Fitting a helical minibinder to a bacterial metal-binding protein

How does a small helical protein hold on to a surface made partly of helix and partly of loops? Such a surface mixes oily side chains with exposed stretches of polar backbone, and covering a polar group costs it the water it was bonded to. That was the chemical problem posed by our target, a metal-binding protein from Alphaproteobacteria, possibly a single domain of it. All the structures and binding effects described here were computed, and none was measured.

The target sequence was MLAIGFAALSPLASLPARAAAIRGTAYKAPGCNCCDLWADHMREAGFDIRMFEDTDLAVRKIRHGITSDLASCHTALIDGYVVEGHVPAKFVRRLLSERPEGVAGISVPGMPVGTPGMPGPKAGPVDVLAFGNGRPKVYATF

The starting binder, 75 residues long, was DRAVLREAYSIQMQNYAQQMLQSRKASPRLRREVRRLYREYQRINADPELDPERLARLERVRRRMRRLYERLQRR

Backbone model:
């Protein structure tokens, strides 16, 4: 009768573990190049952003609570939050870390020069607005 | 409903105007036309009760803005 003592077999090479990226889905009008540049900024920060064209983007924005004072050229859905426009990745991370009560999302309204995906120098401070319950509030300024 | 559609169209007009006014491809003539159309749209759309003639004018302005946007994208 064969007595079987097995030492643990560990044939596994030390392959680097791939960090899980935070997934997001973003929507833009056809031909919006600044939207793609914003997505690249997010990918460099460790997000997995999939960009889709949507010819009914304004209707989508309203469904997500984006009014005209919040609106930008693209709308992203990231880990249960709405991210509207050229928001720096660090504020998206802060949002996901804090998960503030009553917040459905954050927005950089319009397309301010010098924000992620909008090359050129900033003309001044840019507010990131939090929205969801009541009037939008300044979440951050950069 | 009608209020929802007016808000959606207002967002569409805002996005077209912003993209064209910030485009390097937009001539000064195009920029002036875009600003004129957007101001006209905002003025008419500020009235909470619009008669059919003003609603038709909003639609014509919106279609004109969209055509300018599409033409700029083809350049």
């Amino acid at each position: 009768m064969l007595a079987i003592g097995f030492a643990a077999l560990s044939p596994l090479a030390s392959l680097p573990a791939r960090a899980a990226a935070i997934r997001g889905t973003a929507y833009k009008a056809p031909g919006c190049n600044c939207c793609d540049l914003w997505a690249d900024h997010m990918r460099e920060a460790g997000f997995d952003i999939r960009m889709f064209e949507d010819t009914d983007l304004a209707v989508r924005k309203i469904r997500h609570g984006i009014t005209s004072d919040l609106a930008s050229c693209h709308t992203a859905l990231i880990d249960g939050y709405v991210v509207e426009g050229h928001v720096p990745a660090k504020f998206v991370r802060r949002l996901l870390s804090e998960r503030p009560e009553g917040v459905a999302g954050i927005s950089v309204p319009g397309m301010p020069v010098g924000t992620p995906g909008m090359p050129g120098p900033k003309a001044g401070p840019v507010d990131v607005l939090a929205f969801g319950n009541g009037r939008p509030k300044v979440y951050a300024t950069f | 409903d009608r209020a929802v559609l007016r808000e959606a169209y207002s967002i569409q007009m805002q996005n077209y105007a912003q993209q064209m006014l910030q485009s390097r491809k937009a001539s000064p003539r195009l920029r002036r036309e875009v600003r004129r159309l957007y101001r006209e749209y905002q003025r008419i759309n500020a009235d909470p009760e619009l008669d059919p003639e003003r609603l038709a004018r909003l639609e014509r302005v919106r279609r004109r803005m969209r055509r300018l946007y599409e033409r700029l994208q083809r350049r």

In the starting model, the binder's first helix made nearly all the contacts. Toward one end, its Ala8 lay against the target's Ala58 and Val59, while Glu7 leaned on Ile62. The binder's Ile11 nestled among the target's Ala58, Lys61, Ile62, Thr67, Ser68 and Ala71. Its Glu7 and Gln14 hydrogen-bonded to the backbone of the target's Ser68, and its Asn15 to that of Ser72.

Farther along, the binder's Gln19 and Gln22 rested on Met111 in a target loop, with Gln22 also bonding to that residue's backbone. From the third helix, the binder's Tyr69 reached the backbone of the target's Pro30. Each mutant was built on the working design, meaning the best one so far, and compared with it.

We begin with V4T+N15D+Q18K, all on the first helix. This mutant scored below the starting design, and no reliable complex could be modelled for it. The binder's Val4 had only grazed the target's Ile62, and Gln18 had brushed Gly110 and Met111, while Asn15 had made the bond to Ser72. Aspartate lacks the amide hydrogens of asparagine, so losing a donor was one possible cause. With three mutations at once, though, none could be singled out, and all were dropped.

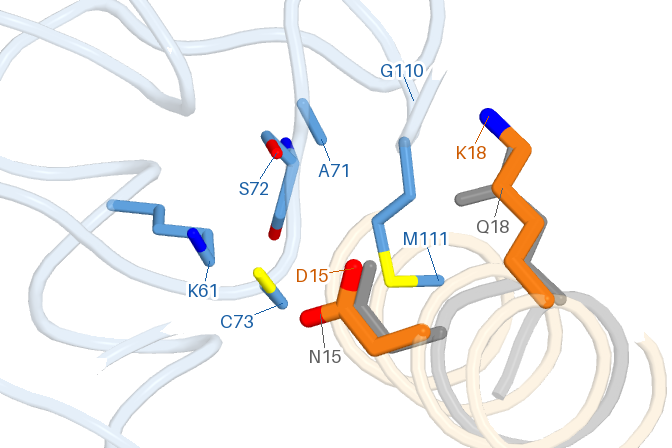
The binder's N15D and Q18K near the target's Ser72, Gly110 and Met111, with old side chains in gray, new ones in orange and target residues in blue. Dashes in these pictures mark polar contacts in a single prediction; the discussion ignores those that don't recur across predictions.

Q12L, one turn beyond Ala8, was predicted to weaken binding. The binder's Gln12 had made only glancing contact with the target's Ala58, and a leucine beside an alanine sounds like a reasonable hydrophobic pairing. Yet the mutant gave no dependable binding pose, and so slight an original contact did not explain why. Glutamine stayed.

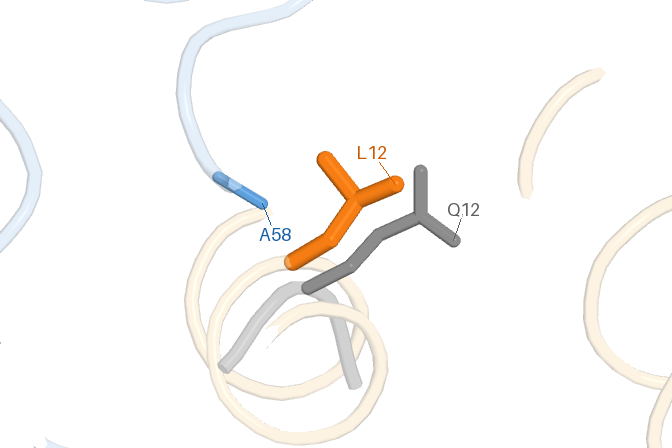
Q12L on the binder, beside the target's Ala58.

Q22M, toward the far end of the same helix, scored about level with the working design. Methionine gave up the glutamine's hydrogen bond to the backbone of the target's Met111, but lay against both Met111 and Met118. Elsewhere, the binder's Gln12 replaced Ala8 against the target's Ala58, and Gln14 lost its bond to Ser68. It looked like an even exchange of polar contact for nonpolar contact, and the mutation was not adopted.

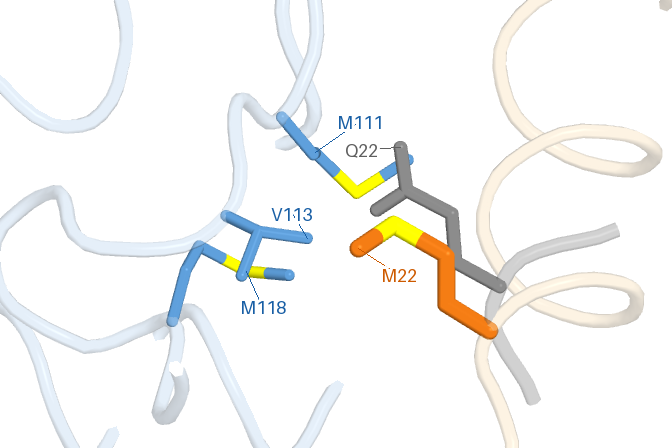
Q22M with the target's Met111, Val113 and Met118.

The combination I11Y+Q18H+Y69F was predicted to be harmful, and it left the binder's placement uncertain. Ile11 had been closely surrounded by the target's helix and adjoining loop, where a tyrosine ring might not have had room. Phenylalanine at binder position 69 lacked the hydroxyl that could bond to the target's Pro30, while histidine at 18 replaced a residue making only light contact. Crowding and a lost bond were both plausible, but this mutant could not separate the three effects. The starting design remained in place.

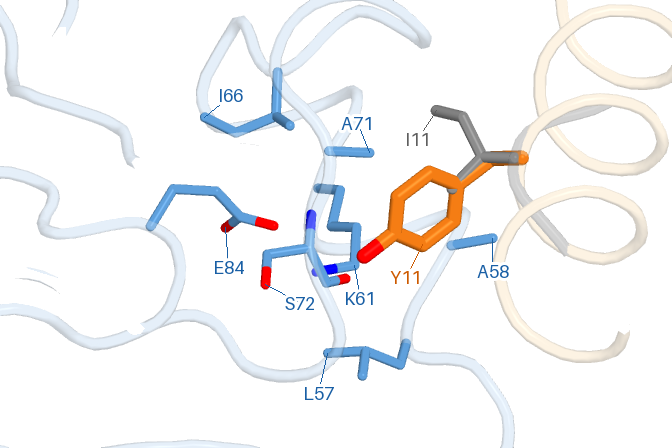
I11Y, with the mutant laid onto the earlier design's pose, among target residues including Leu57, Ala58, Lys61, Ile66 and Ala71.

Q19S, in the stretch of the first helix facing the target's loops, scored below the working design. The binder's Gln19 had rested against the target's Met111, and with serine there, no trustworthy pose emerged. Serine is much shorter and also favors helices less, so it may have failed to span the gap or to support the helix. It was set aside.

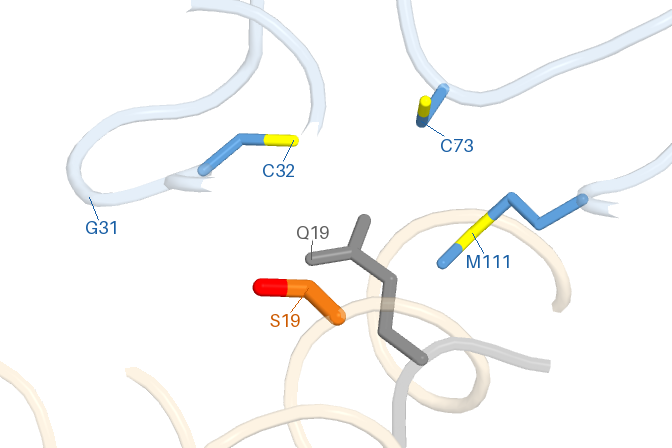
Q19S near the target's Gly31, Cys32, Cys73 and Met111.

Q19M, at the same position, was predicted to strengthen binding. Methionine kept the contact with the target's Met111 and also reached Cys32, in a different loop, although the binder's Gln22 no longer sat snugly on Met111. Methionine has roughly the reach of glutamine, with a nonpolar thioether in place of the amide. Taken with the serine result, this suggested that the spot between those two sulfur-containing residues suited a long, oily side chain. Q19M entered the working design.

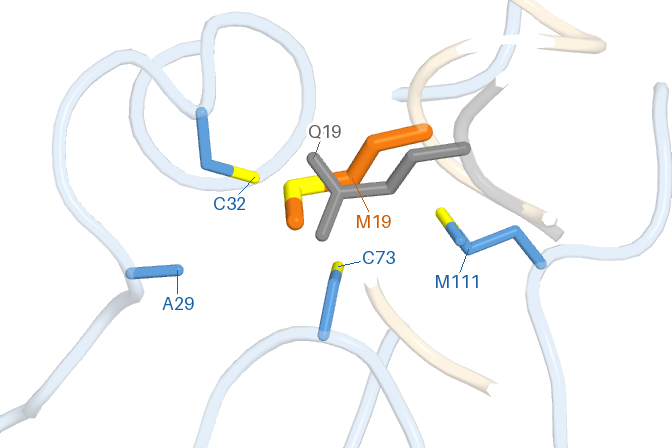
Q19M with the target's Ala29, Cys32, Cys73 and Met111.

On that background, Q22H scored above the working design. The binder's Gln22 had by then been only skimming the target's Met111 and Met118. Histidine settled against both and hydrogen-bonded to the backbone of Met111. Its ring offers a flat face for methionines to lie on and a nitrogen that can donate a hydrogen bond, so it probably gained by combining what glutamine and methionine had each supplied in part. Q22H was carried forward alongside Q19M.

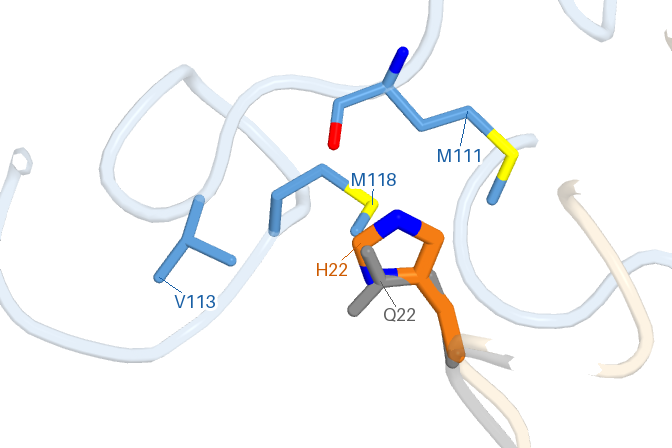
Q22H beside the target's Met111, Val113 and Met118.

H22S then replaced that ring, and was predicted to weaken binding greatly. Serine hardly reached either target methionine, and the backbone bond was gone. The other end of the helix changed too: the binder's Glu7 lost a bond to the target's Ser68 and Ile11 lost touch with Ala71, while Ala8 gained contact with Val59. The likely lesson was that a polar group was of little use here without the length to deliver it. Histidine was retained.

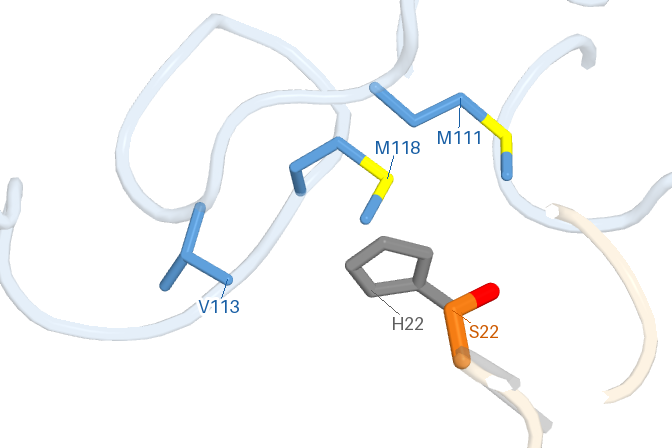
H22S shown against the target's Met111, Val113 and Met118.

Q14D, in the middle of the first helix, scored far below the working design, with no convincing bound arrangement. The binder's Gln14 had hydrogen-bonded to the backbone of the target's Ser68. Aspartate is shorter, negatively charged and normally unable to donate a hydrogen bond. If the partner was a backbone carbonyl, the mutation would have swapped a good match for two oxygens that repel each other. It was discarded.

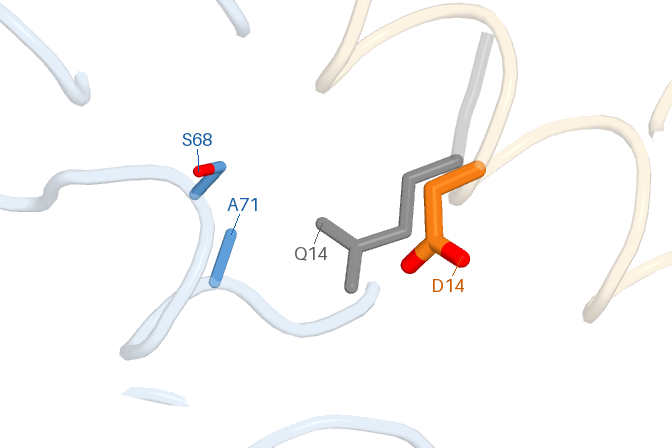
Q14D near the target's Ser68 and Ala71.

For H22F, which exchanged one ring for another, the predicted effect was very harmful. Phenylalanine still lay against the target's Met111 and Met118 and even added Val113, but it could not make histidine's backbone bond. Covering that backbone without satisfying it may have been costly. Since methionine had earlier given up the same bond with no net penalty, the bulk and rigidity of the phenyl ring may also have mattered. The contacts alone did not account for the size of the drop, and His22 stayed.

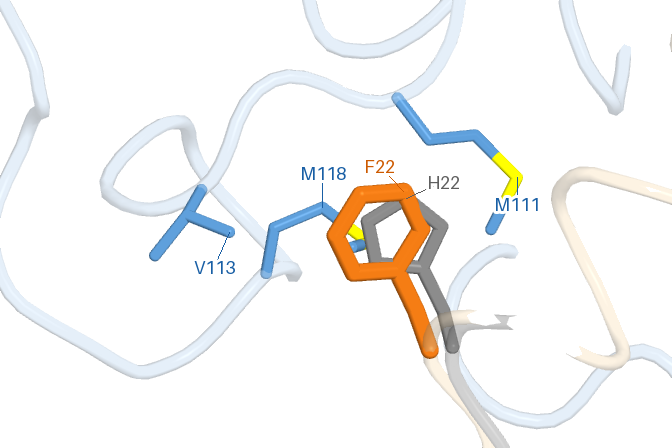
H22F alongside the target's Met111, Val113 and Met118.

N15I, near the center of the binding helix, was predicted to strengthen binding greatly. In the working design, the binder's Asn15 no longer made its original bond and only brushed the target's Lys61, Ser72 and Cys73. Isoleucine pressed against Lys61, whose side chain is hydrocarbon for most of its length. The binder's Gln12 also settled on the target's Ala58, and Gln14 gained a bond to the backbone of Ala71. Replacing a poorly satisfied amide with a nonpolar group probably made this region cheaper to bury. N15I joined the working design.

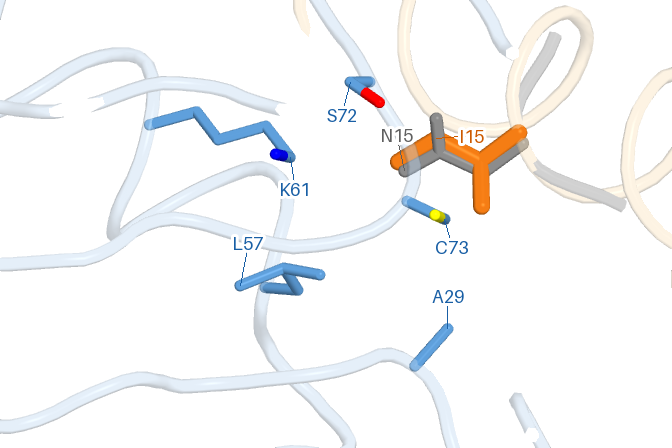
N15I among the target's Ala29, Leu57, Lys61, Ser72 and Cys73.

A8V+S10T+R66Q scored above that new working design. The binder's Ala8 had been making only faint contact with the target's Ala58 and Ile62, whereas valine fitted against Val59 and Ile62. Threonine at binder position 10 turned a light touch on the target's Ser68 into a firm one. Position 66, on the binder's third helix, had no lasting target contact as either arginine or glutamine.

Around these changes, the binder's Gln14 shifted its bond from the target's Ala71 to Ser68 and also rested against that serine. Glu7 lost contact with the target's Thr67, and Ile15 with Lys61, so that particular pairing was apparently dispensable. The added methyl groups may have filled small gaps, but no one mutation could take the credit. All three were kept.

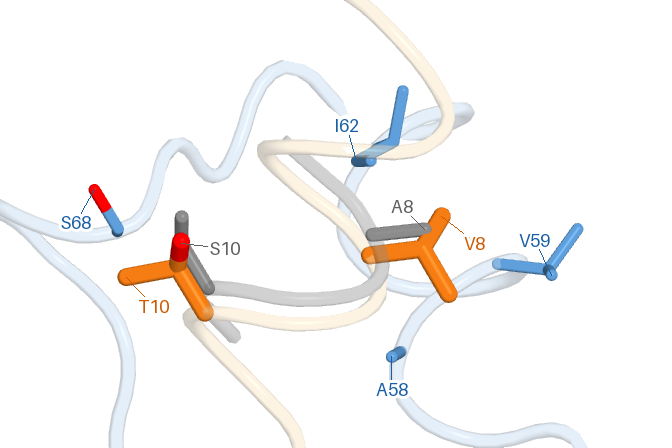
A8V and S10T with the target's Ala58, Val59, Ile62 and Ser68.

Q14K left predicted binding essentially unchanged. Lysine no longer rested on the target's Ser68 as glutamine had, but it bonded to the backbones of both Ser68 and Ala71. Glutamine and lysine are both long hydrogen-bond donors, and aspartate is neither, so reach and a donor group seemed to be what this position needed. With no clear gain, Gln14 remained.

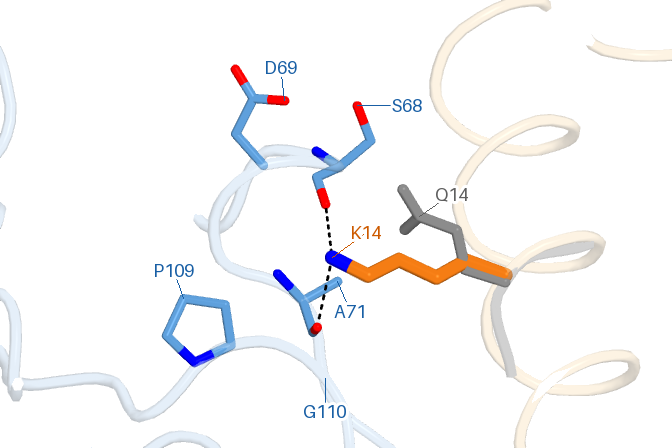
Q14K near the target's Ser68, Asp69, Ala71, Pro109 and Gly110.

E33R, a charge reversal on the binder's second helix, was predicted to be harmless. Neither glutamate nor arginine made any persistent contact with the target, which presumably explained the indifference. The working design kept its glutamate.

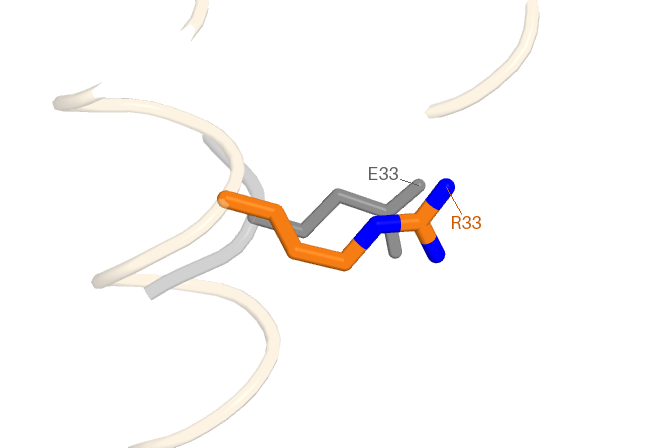
E33R on the binder, with no target residue close enough to be drawn.

Back on the first helix, Q18D scored about the same as the working design. The binder's Gln18 had come to rest on the target's Met111, and aspartate did likewise. That contact probably depended little on the tip of the side chain, so the acid that had been so costly at position 14 was tolerated one turn away. The mutation was not taken up.

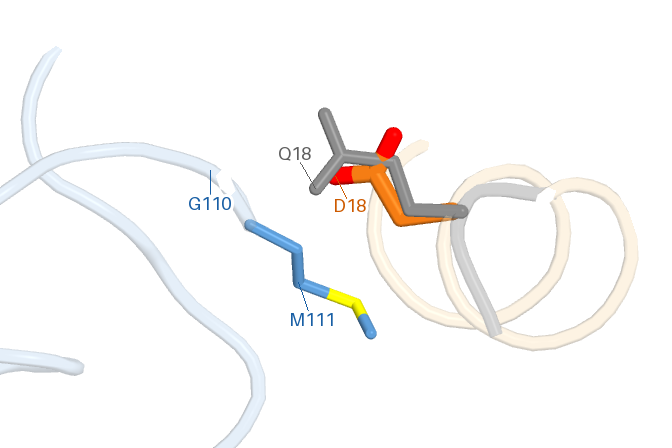
Q18D next to the target's Gly110 and Met111.

M20I made no appreciable difference to predicted binding. Although position 20 was next to the binder's Met19 in sequence, neither methionine nor isoleucine there engaged the target steadily. Neighbors in a helix point about a hundred degrees apart, which likely turned this side chain away from the interface. Met20 was left as it was.

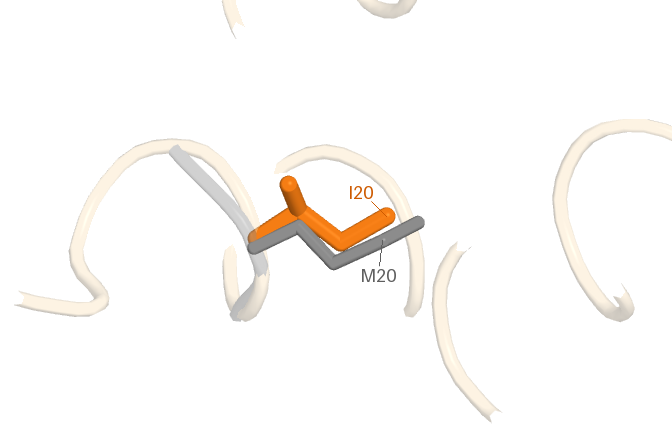
M20I on the binder, with no target residue near enough to be shown.

The best design overall therefore carried A8V+S10T+N15I+Q19M+Q22H+R66Q. It scored far above the starting design, and its interface was modelled with confidence.

Its sequence was DRAVLREVYTIQMQIYAQMMLHSRKASPRLRREVRRLYREYQRINADPELDPERLARLERVRRRMQRLYERLQRR

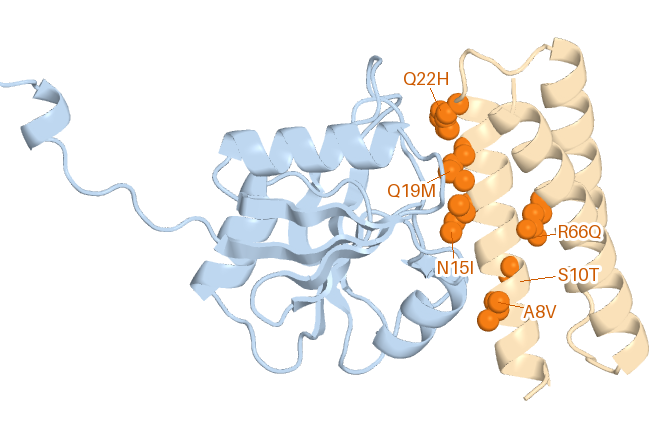
The whole final complex, with the target in pale blue, the binder in pale orange and the side chains that differ from the start as orange spheres.

So what did this target want? The predictions favored one long helix with nonpolar side chains along its contact face. The binder's Val8 and Ile11 covered the target's helical patch from Ala58 to Ile62, with Gln12 against Ala58 and Thr10 against Ser68. Position 15 did much better with isoleucine than with asparagine, even though it held no steady contact in the final model. Position 19 called for a long nonpolar chain, and methionine there linked the target's Ala29, Cys32 and Met111.

The predictions also favored well-placed hydrogen bonds to the target's backbone. Position 14 suited a long donor, glutamine or lysine, facing Ser68, and position 22 did best with histidine, which both lay on Met111 and Met118 and bonded to the Met111 backbone. The binder's Glu7 and Tyr69 added bonds to Ser68 and Pro30, though neither they nor Ile11 were mutated alone. Position 18 accepted aspartate, and the changes at 20 and 33 mattered little. The things to avoid, by these predictions, were leucine at 12, aspartate at 14, serine at 19 or 22, and phenylalanine at 22.